The starting design is a 116-residue nanobody set against the trehalose PTS system IIABC components of Streptococcus, or possibly a single domain of that protein. All structures here are predicted, and every effect comes from comparing computed interfaces rather than from measurement.

Target sequence: MNHEPVELTSVEIISPLTGQVKELSQATDPIFASGVMGQGLVIEPSQGELTSPVNGTVTVLFPTKHAIGIVSDEGVELLIHIGMDTVGLDGKGFESLVVQGDHVTVGQQLIRFDMDVIKAAGLVTETPVIITNQDAYTATIPGTYPTTIQAGASLMVATRI

Starting nanobody: QVQLVESGGGLVQPRGSLRLSCAASGFISNFLVMSWYRQAPGKEREMVSTINLRRDATNYSDSVKGRFTISRDNAKNTVYLHMNSLKPEDTAVYYCNAFSFAPNPWGQGTQVTVSS

Predicted starting complex, target first:
């Protein structure tokens, strides 16, 4: 019997946040809700700590640190955008623990954010977690609507097309 | 840093056409998504059309589907909005922005006026 090495065709996307999971179509910003950015989920965080969902490389750290792009070691491209319109805070309430180009591992702390600062500005904390290269990976997302997730639990699976 | 300048607006008859341009002072390849918004007097700014600069995926509001087309020219660092079959309700100032890139994303915009 010939044992071929198992080529990684699936990447588990670990929840980067603790909070309530909602369908992406329920996002308030149509750029996310329309799917033009890709497929994924929205997490309404209960805590202001963002951790890495994959082993990978930080490909973009937005200048105001409200959003981060990561490519997994397998090639899954992810965008995590903390809150809606939070670029307008000009970095207030956001602290990055990484820089662009860093290699990160699952569960590694990436960004600390102050939910009170966001809410005091009248902004929502809805946080899309998006696979942006859905021409290369298909997402398997739970079919149930709102549920609670802990950071570190399995959020969704990206499978190479 | 990167600045976006809208142009191409004007006065046009109903059922007429215009092409708006959104010219960037830097590389649009640094952005993921660029969008057109519009704001009529007394109304909130609303999304019109969006383009994913990596995948060419596009989105349109229901009010403009089938009439407007968003496109890009990376060599010119420019995104376009091709507007056809214009209606009086399309009258507004049109703005472009790069999604979530800068705290103050709005420029002066370009006025589109549709009247007979």
């Amino acid at each position: 019997m010939n044992h071929e090495p198992v080529e990684l065709t699936s990447v588990e996307i670990i929840s980067p946040l603790t909070g309530q999971v909602k369908e992406l179509s329920q996002a308030t910003d149509p750029i996310f809700a329309s799917g033009v950015m890709g497929q994924g989920l929205v997490i309404e965080p209960s805590q202001g700590e963002l951790t890495s969902p994959v082993n990978g490389t930080v490909t973009v750290l937005f200048p105001t640190k409200h959003a981060i792009g990561i490519v997994s070691d397998e090639g899954v491209e992810l965008l995590i955008h903390i809150g809606m319109d939070t670029v307008g805070l000009d970095g207030k309430g956001f602290e990055s623990l990484v820089v662009q180009g860093d290699h990160v591992t699952v569960g590694q702390q990436l960004i600390r954010f102050d939910m009170d600062v966001i809410k005091a500005a009248g902004l929502v904390t809805e946080t899309p977690v998006i696979i942006t290269n859905q021409d290369a990976y298909t997402a398997t997302i739970p079919g149930t609507y709102p549920t609670t997730i802990q950071a570190g639990a399995s959020l969704m699976v990206a499978t190479r097309i | 840093q990167v600045q976006l300048v809208e142009s191409g607006g004007g006065l046009v008859q109903p059922r007429g056409s215009l092409r708006l341009s959104c010219a960037a002072s830097g590389f649009i390849s640094n952005f993921l998504v660029m969008s057109w918004y519009r704001q009529a007097p007394g109304k909130e700014r609303e999304m019109v059309s969006t383009i994913n600069l990596r995948r060419d995926a596009t989105n349109y509001s229901d009010s403009v589907k089938g009439r407007f087309t968003i496109s890009r020219d990376n060599a010119k660092n420019t995104v376009y909005l091709h507007m056809n079959s214009l209606k009086p309700e399309d009258t507004a100032v049109y703005y472009c922005n790069a999604f979530s890139f800068a705290p103050n994303p709005w420029g002066q915009g370009t006025q589109v006026t549709v009247s007979s």

Numbering runs sequentially along each chain, not by an antibody scheme. The binder covers a largely nonpolar surface that includes target P30, I31, F32, V36 and M37, using L32 and V33 of CDR1, framework M47, T50 of CDR2 and F99 of CDR3. In CDR2, N52 also hydrogen-bonds to the backbone of target V36, and R55 forms salt bridges with target E77 and D135. Each candidate is made from the best design so far, the parent sequence.

The first candidate, L32->V + R55->K, seems to hurt predicted binding. Valine is too short to keep the leucine's contacts with target M37 and L79. Lysine retains the positive charge but loses both salt bridges, only grazing target D135. Either loss could be responsible, and the pair is dropped.

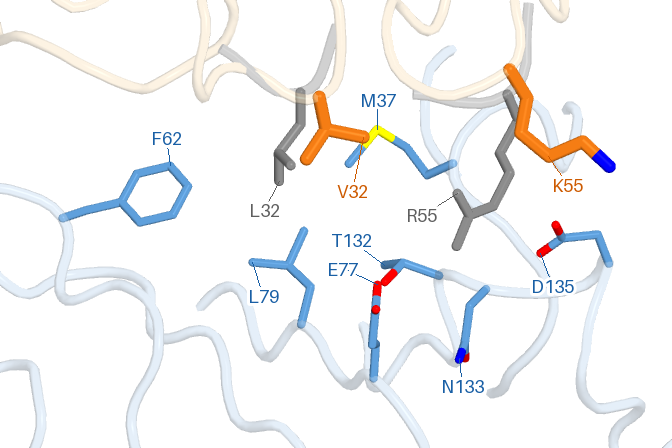
L32->V and R55->K near target M37, E77, L79 and D135, with old side chains in gray, new ones in orange and target residues in blue. Here and below, any dashes link polar atoms that lie close in one sampled model; only those that persist from model to model count as bonds in the text.

R55->F + F99->W may render the binder less potent than the parent sequence, by prediction. Tryptophan keeps the contacts with target I31, F32 and H81 and adds target M37, F62 and L79. Phenylalanine at 55 lies against target Q134 and D135 but cannot form salt bridges, a cost that may outweigh any benefit of the broader packing.

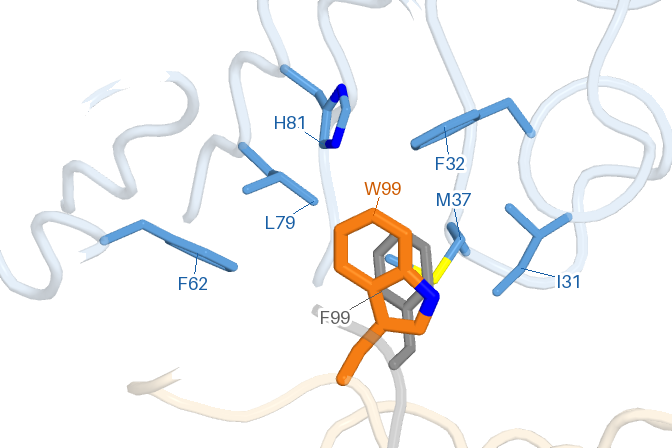
F99->W among target I31, F32, M37, F62, L79 and H81, with the old binder overlaid on the new pose.

With T50->P, the binder is predicted to hold the target more firmly. Threonine touches only target V36, whereas proline also reaches target I31. Nearby, binder M47 gains target I31 and binder A57 gains target V36. Replacing a hydroxyl-bearing side chain with a nonpolar ring plausibly suits these aliphatic neighbours. P50 is carried forward.

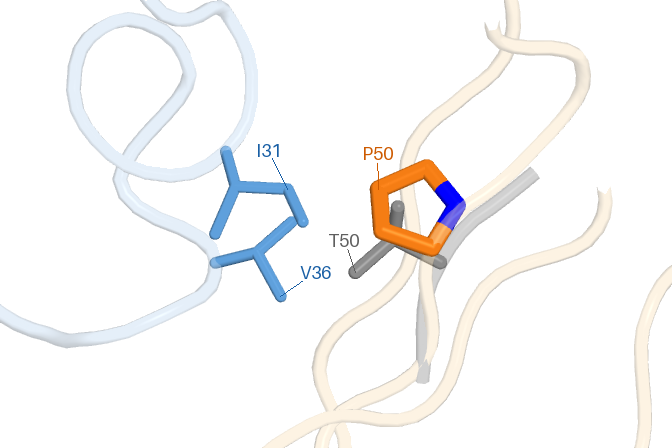
T50->P beside target I31 and V36.

With P50->T + P103->G, computed binding comes out weaker than for the parent sequence. Threonine gives up the contact with target I31, and glycine in CDR3 loses the proline's packing against target V87 and D90. Undoing the previous gain could suffice to explain this, so the glycine's own effect is unclear.

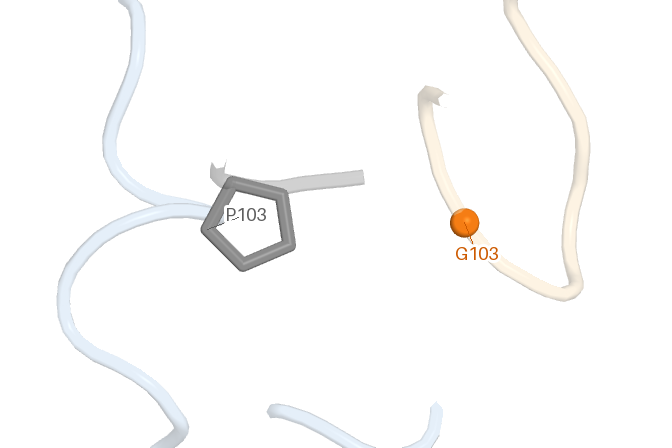
P103->G, with the old binder overlaid on the new pose and no target residue near enough to draw.

Once I51->P is present, the binder's hold is expected to loosen greatly. This CDR2 isoleucine only brushes target V36. Proline meets target I31 and V36, but in a different binding pose. Residue 51 usually points into a nanobody's core, so proline may disturb the support beneath CDR2.

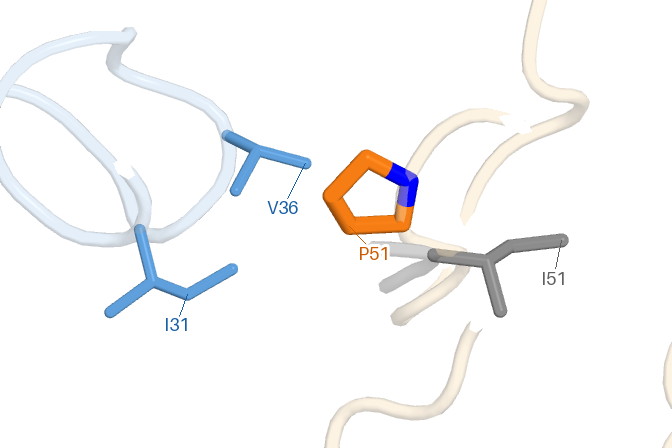
I51->P with target I31 and V36.

If I51->K + F99->L were made, modelled binding would probably be severely compromised. Lysine remains as marginal to target V36 as isoleucine, and leucine keeps target I31, F32 and M37 while losing target D29. These modest changes hardly explain so large a drop. A charge at a normally buried position is a possible cause, though it is not isolated here.

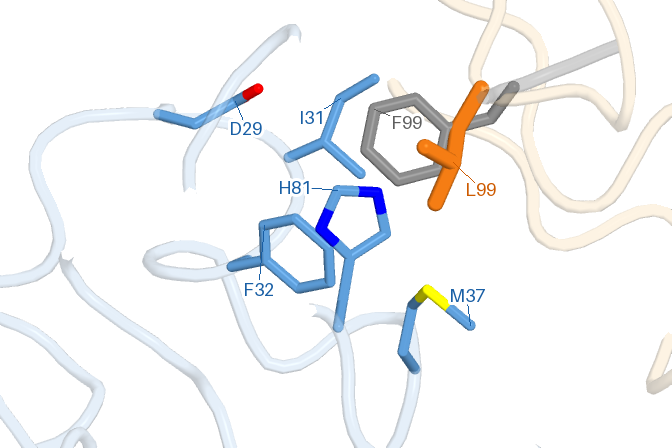
F99->L near target D29, I31, F32, M37 and H81.

The CDR2 pair N52->A + T58->P seems to hurt predicted binding badly. Alanine cannot supply the asparagine's hydrogen bond to the backbone of target V36, and proline loses the threonine's faint contact with that residue. The pose shifts, and binder R55 parts from target E77. Either the missing bond or proline's backbone constraint could unseat the loop.

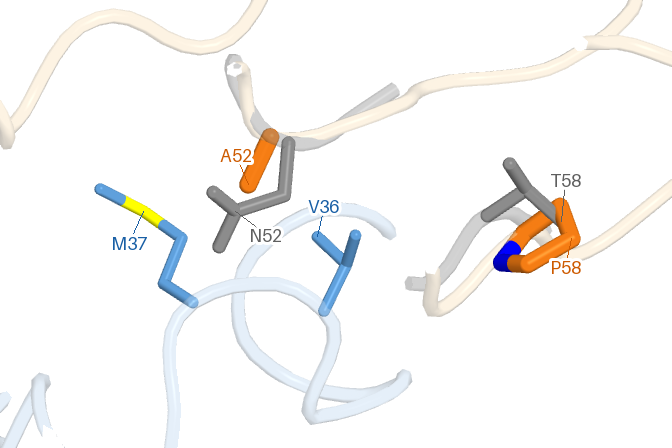
N52->A and T58->P near target V36 and M37.

R55->M is predicted to leave the binder less potent than the parent sequence. Methionine rests against target N133, Q134 and D135, but both salt bridges disappear. Because this substitution comes alone, it suggests that a long side chain is not enough at this acidic patch and that charge pairing matters.

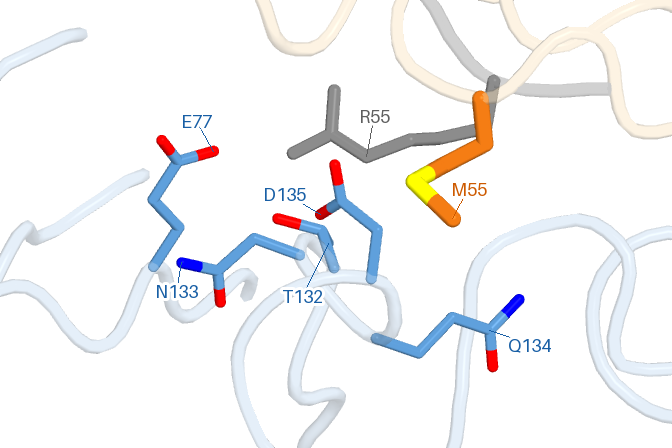
R55->M among target E77, T132, N133, Q134 and D135.

With N59->D + P103->G, the modelled binder grips the target more firmly. Aspartate in CDR2 touches target S34 as asparagine does, while glycine gives up target D90 and scarcely reaches target V87. Elsewhere, binder R55 gains a hydrogen bond to the backbone of target T132, binder V33 meets target V36 and binder F99 regains target H81, although binder S100 loses its bonds to target H66. The benefit may lie in this resettling, and cannot be assigned to either substitution. Both enter the parent sequence.

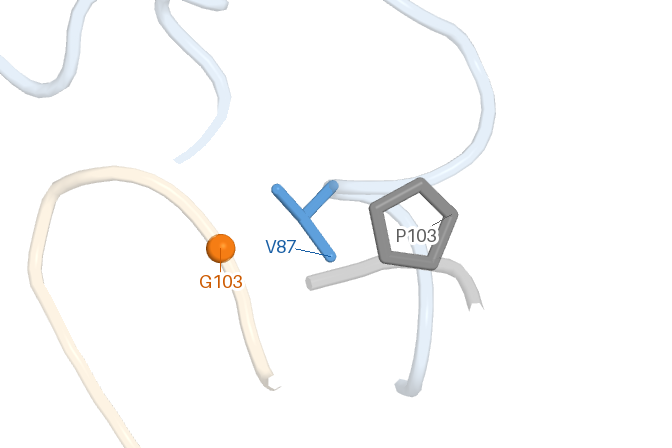
P103->G near target V87, with the old binder overlaid on the new pose.

With S35->T + N52->S, predicted binding comes out far weaker. Binder position 35, in CDR1, just grazes target I31 with either side chain. Serine at 52 is polar but apparently too short to keep the hydrogen bond to target V36, and binder R55 loses its hold on target T132 and N133. Suspicion again falls on the loss of N52, though again it has a companion.

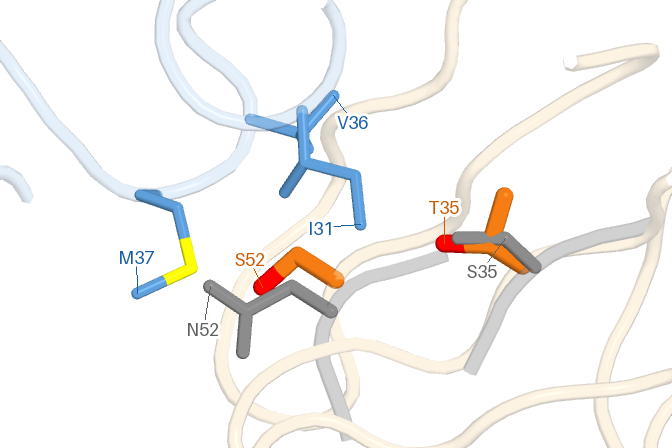
S35->T and N52->S near target I31, V36 and M37.

Provided P50->F + D59->L is present, the computed hold loosens sharply. Phenylalanine spreads from target V36 onto target P30, I31 and S34, and leucine touches target S34 and V36. Yet binder M47 loses target I31 and binder A57 loses target V36. The two bulkier residues may crowd out their neighbours, so more contact need not mean a better fit.

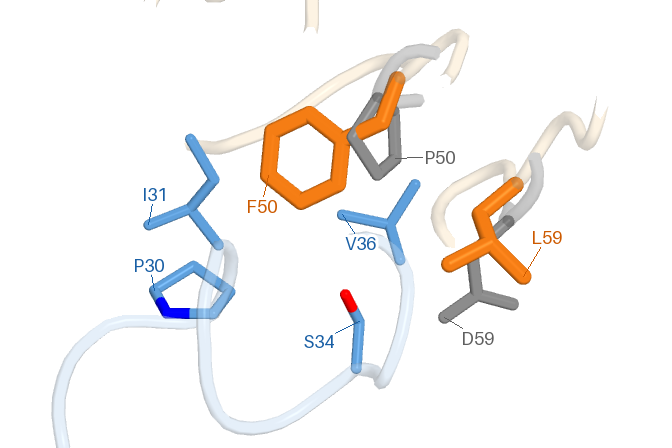
P50->F and D59->L against target P30, I31, S34 and V36.

If D59->N + F101->L is made, binding is expected to improve. The restored asparagine now hydrogen-bonds to the backbone of target S34; its amide can donate such a bond, as a carboxylate cannot. Leucine in CDR3 keeps the phenylalanine's contacts with target V60 and F62, and binder Y37 gains target P30. The new bond is a plausible contributor, but the two effects are not separated. Both substitutions are kept.

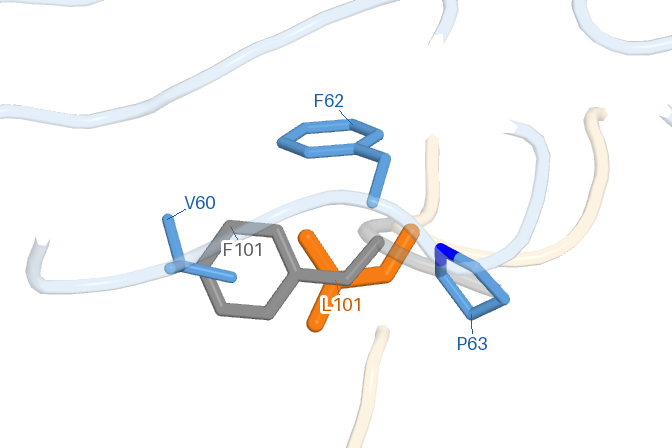
F101->L beside target V60, F62 and P63.

P50->T + R55->Y seems to do great harm to predicted binding. Tyrosine hydrogen-bonds to target D135, but the arginine's salt bridges and its bond to target T132 are gone. Threonine still touches target V36, while binder M47 slips off target I31. Two kinds of change already disfavored probably add their costs.

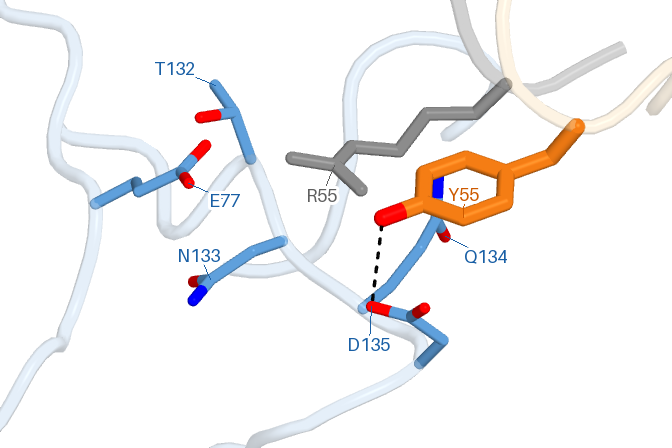
R55->Y among target E77, T132, N133, Q134 and D135.

P50->L may leave the binder about as potent as the parent sequence, as modelled. Leucine adds target P30 and I31 to the contact with target V36, but binder M47 loses target I31 and binder N59 loses its hydrogen bond. Gains and losses appear to cancel, and proline stays.

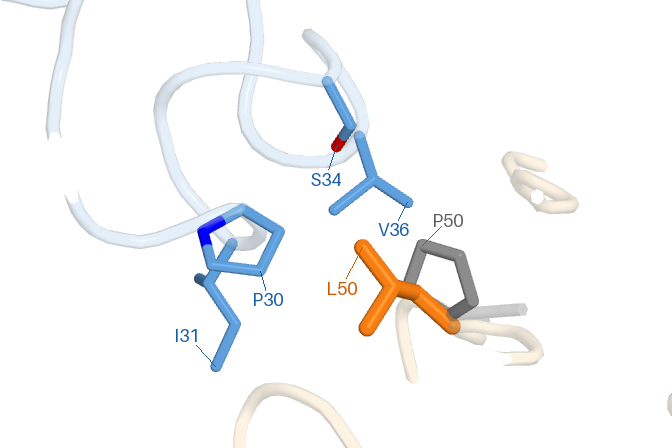
P50->L against target P30, I31, S34 and V36.

With V33->A + N104->S, the binder is predicted to hold the target more tightly. Alanine retains target I31 but releases target V36 and M37, and serine in CDR3 drops the asparagine's slight contacts with target D85 and V87. Meanwhile binder L32 regains target M37, and binder L101 trades target V60 for target A67 while its backbone hydrogen-bonds to target H66. One or both smaller side chains may let the loops seat better. Both are carried forward.

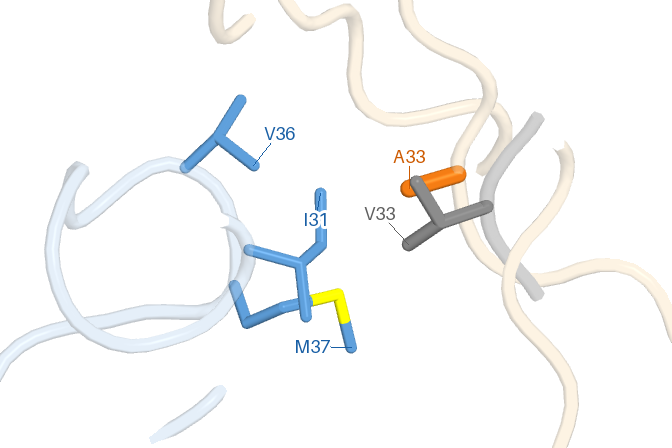
V33->A near target I31, V36 and M37.

With L101->V, computed binding comes out weaker than for the parent sequence. Valine keeps target F62 and picks up target P63, but loses target A67 and the backbone bond to target H66. Binder A102 also leaves target F62. A shorter side chain that branches next to the backbone seems to position this loop less well, so leucine remains.

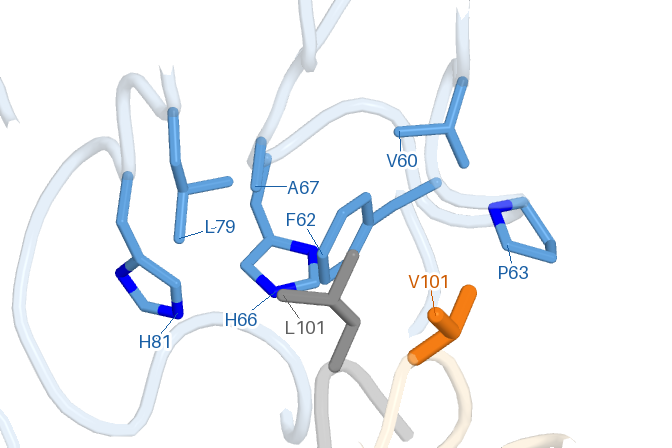
L101->V among target V60, F62, P63, H66 and A67.

The best design overall carries V33->A + T50->P + F101->L + P103->G + N104->S, with position 59 back at asparagine. It is predicted to bind far better than the starting design, and its interface is modelled with confidence.

Final nanobody: QVQLVESGGGLVQPRGSLRLSCAASGFISNFLAMSWYRQAPGKEREMVSPINLRRDATNYSDSVKGRFTISRDNAKNTVYLHMNSLKPEDTAVYYCNAFSLAGSPWGQGTQVTVSS

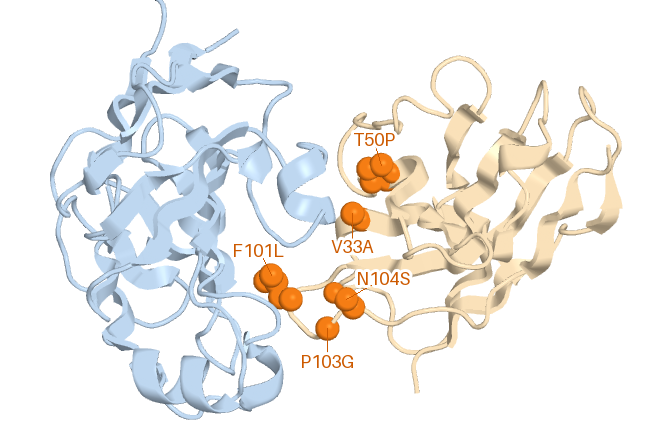
The whole final complex, with the target in pale blue, the binder in pale orange and side chains that differ from the start as orange spheres.

The predictions favor a binder that covers the nonpolar surface of target P30, I31, F32, V36 and M37 without crowding it. Binder L32, A33, M47 and F99 provide that cover, together with a moderately sized nonpolar residue at 50, either proline or leucine. Leucine at binder 101 extends the interface to target F62 and A67, with its backbone bonded to target H66.

Around this packing, they favor specific polar partners: arginine at binder 55 for target E77 and D135, asparagine at 52 for the backbone of target V36 and, less certainly, asparagine at 59 for the backbone of target S34. Single substitutions in the binder argue against threonine at 50, proline at 51, uncharged methionine at 55 and valine at 101. Paired ones caution, less directly, against other replacements for R55, a charge at 51, shortening N52, or adding bulk at 50 and 59 together.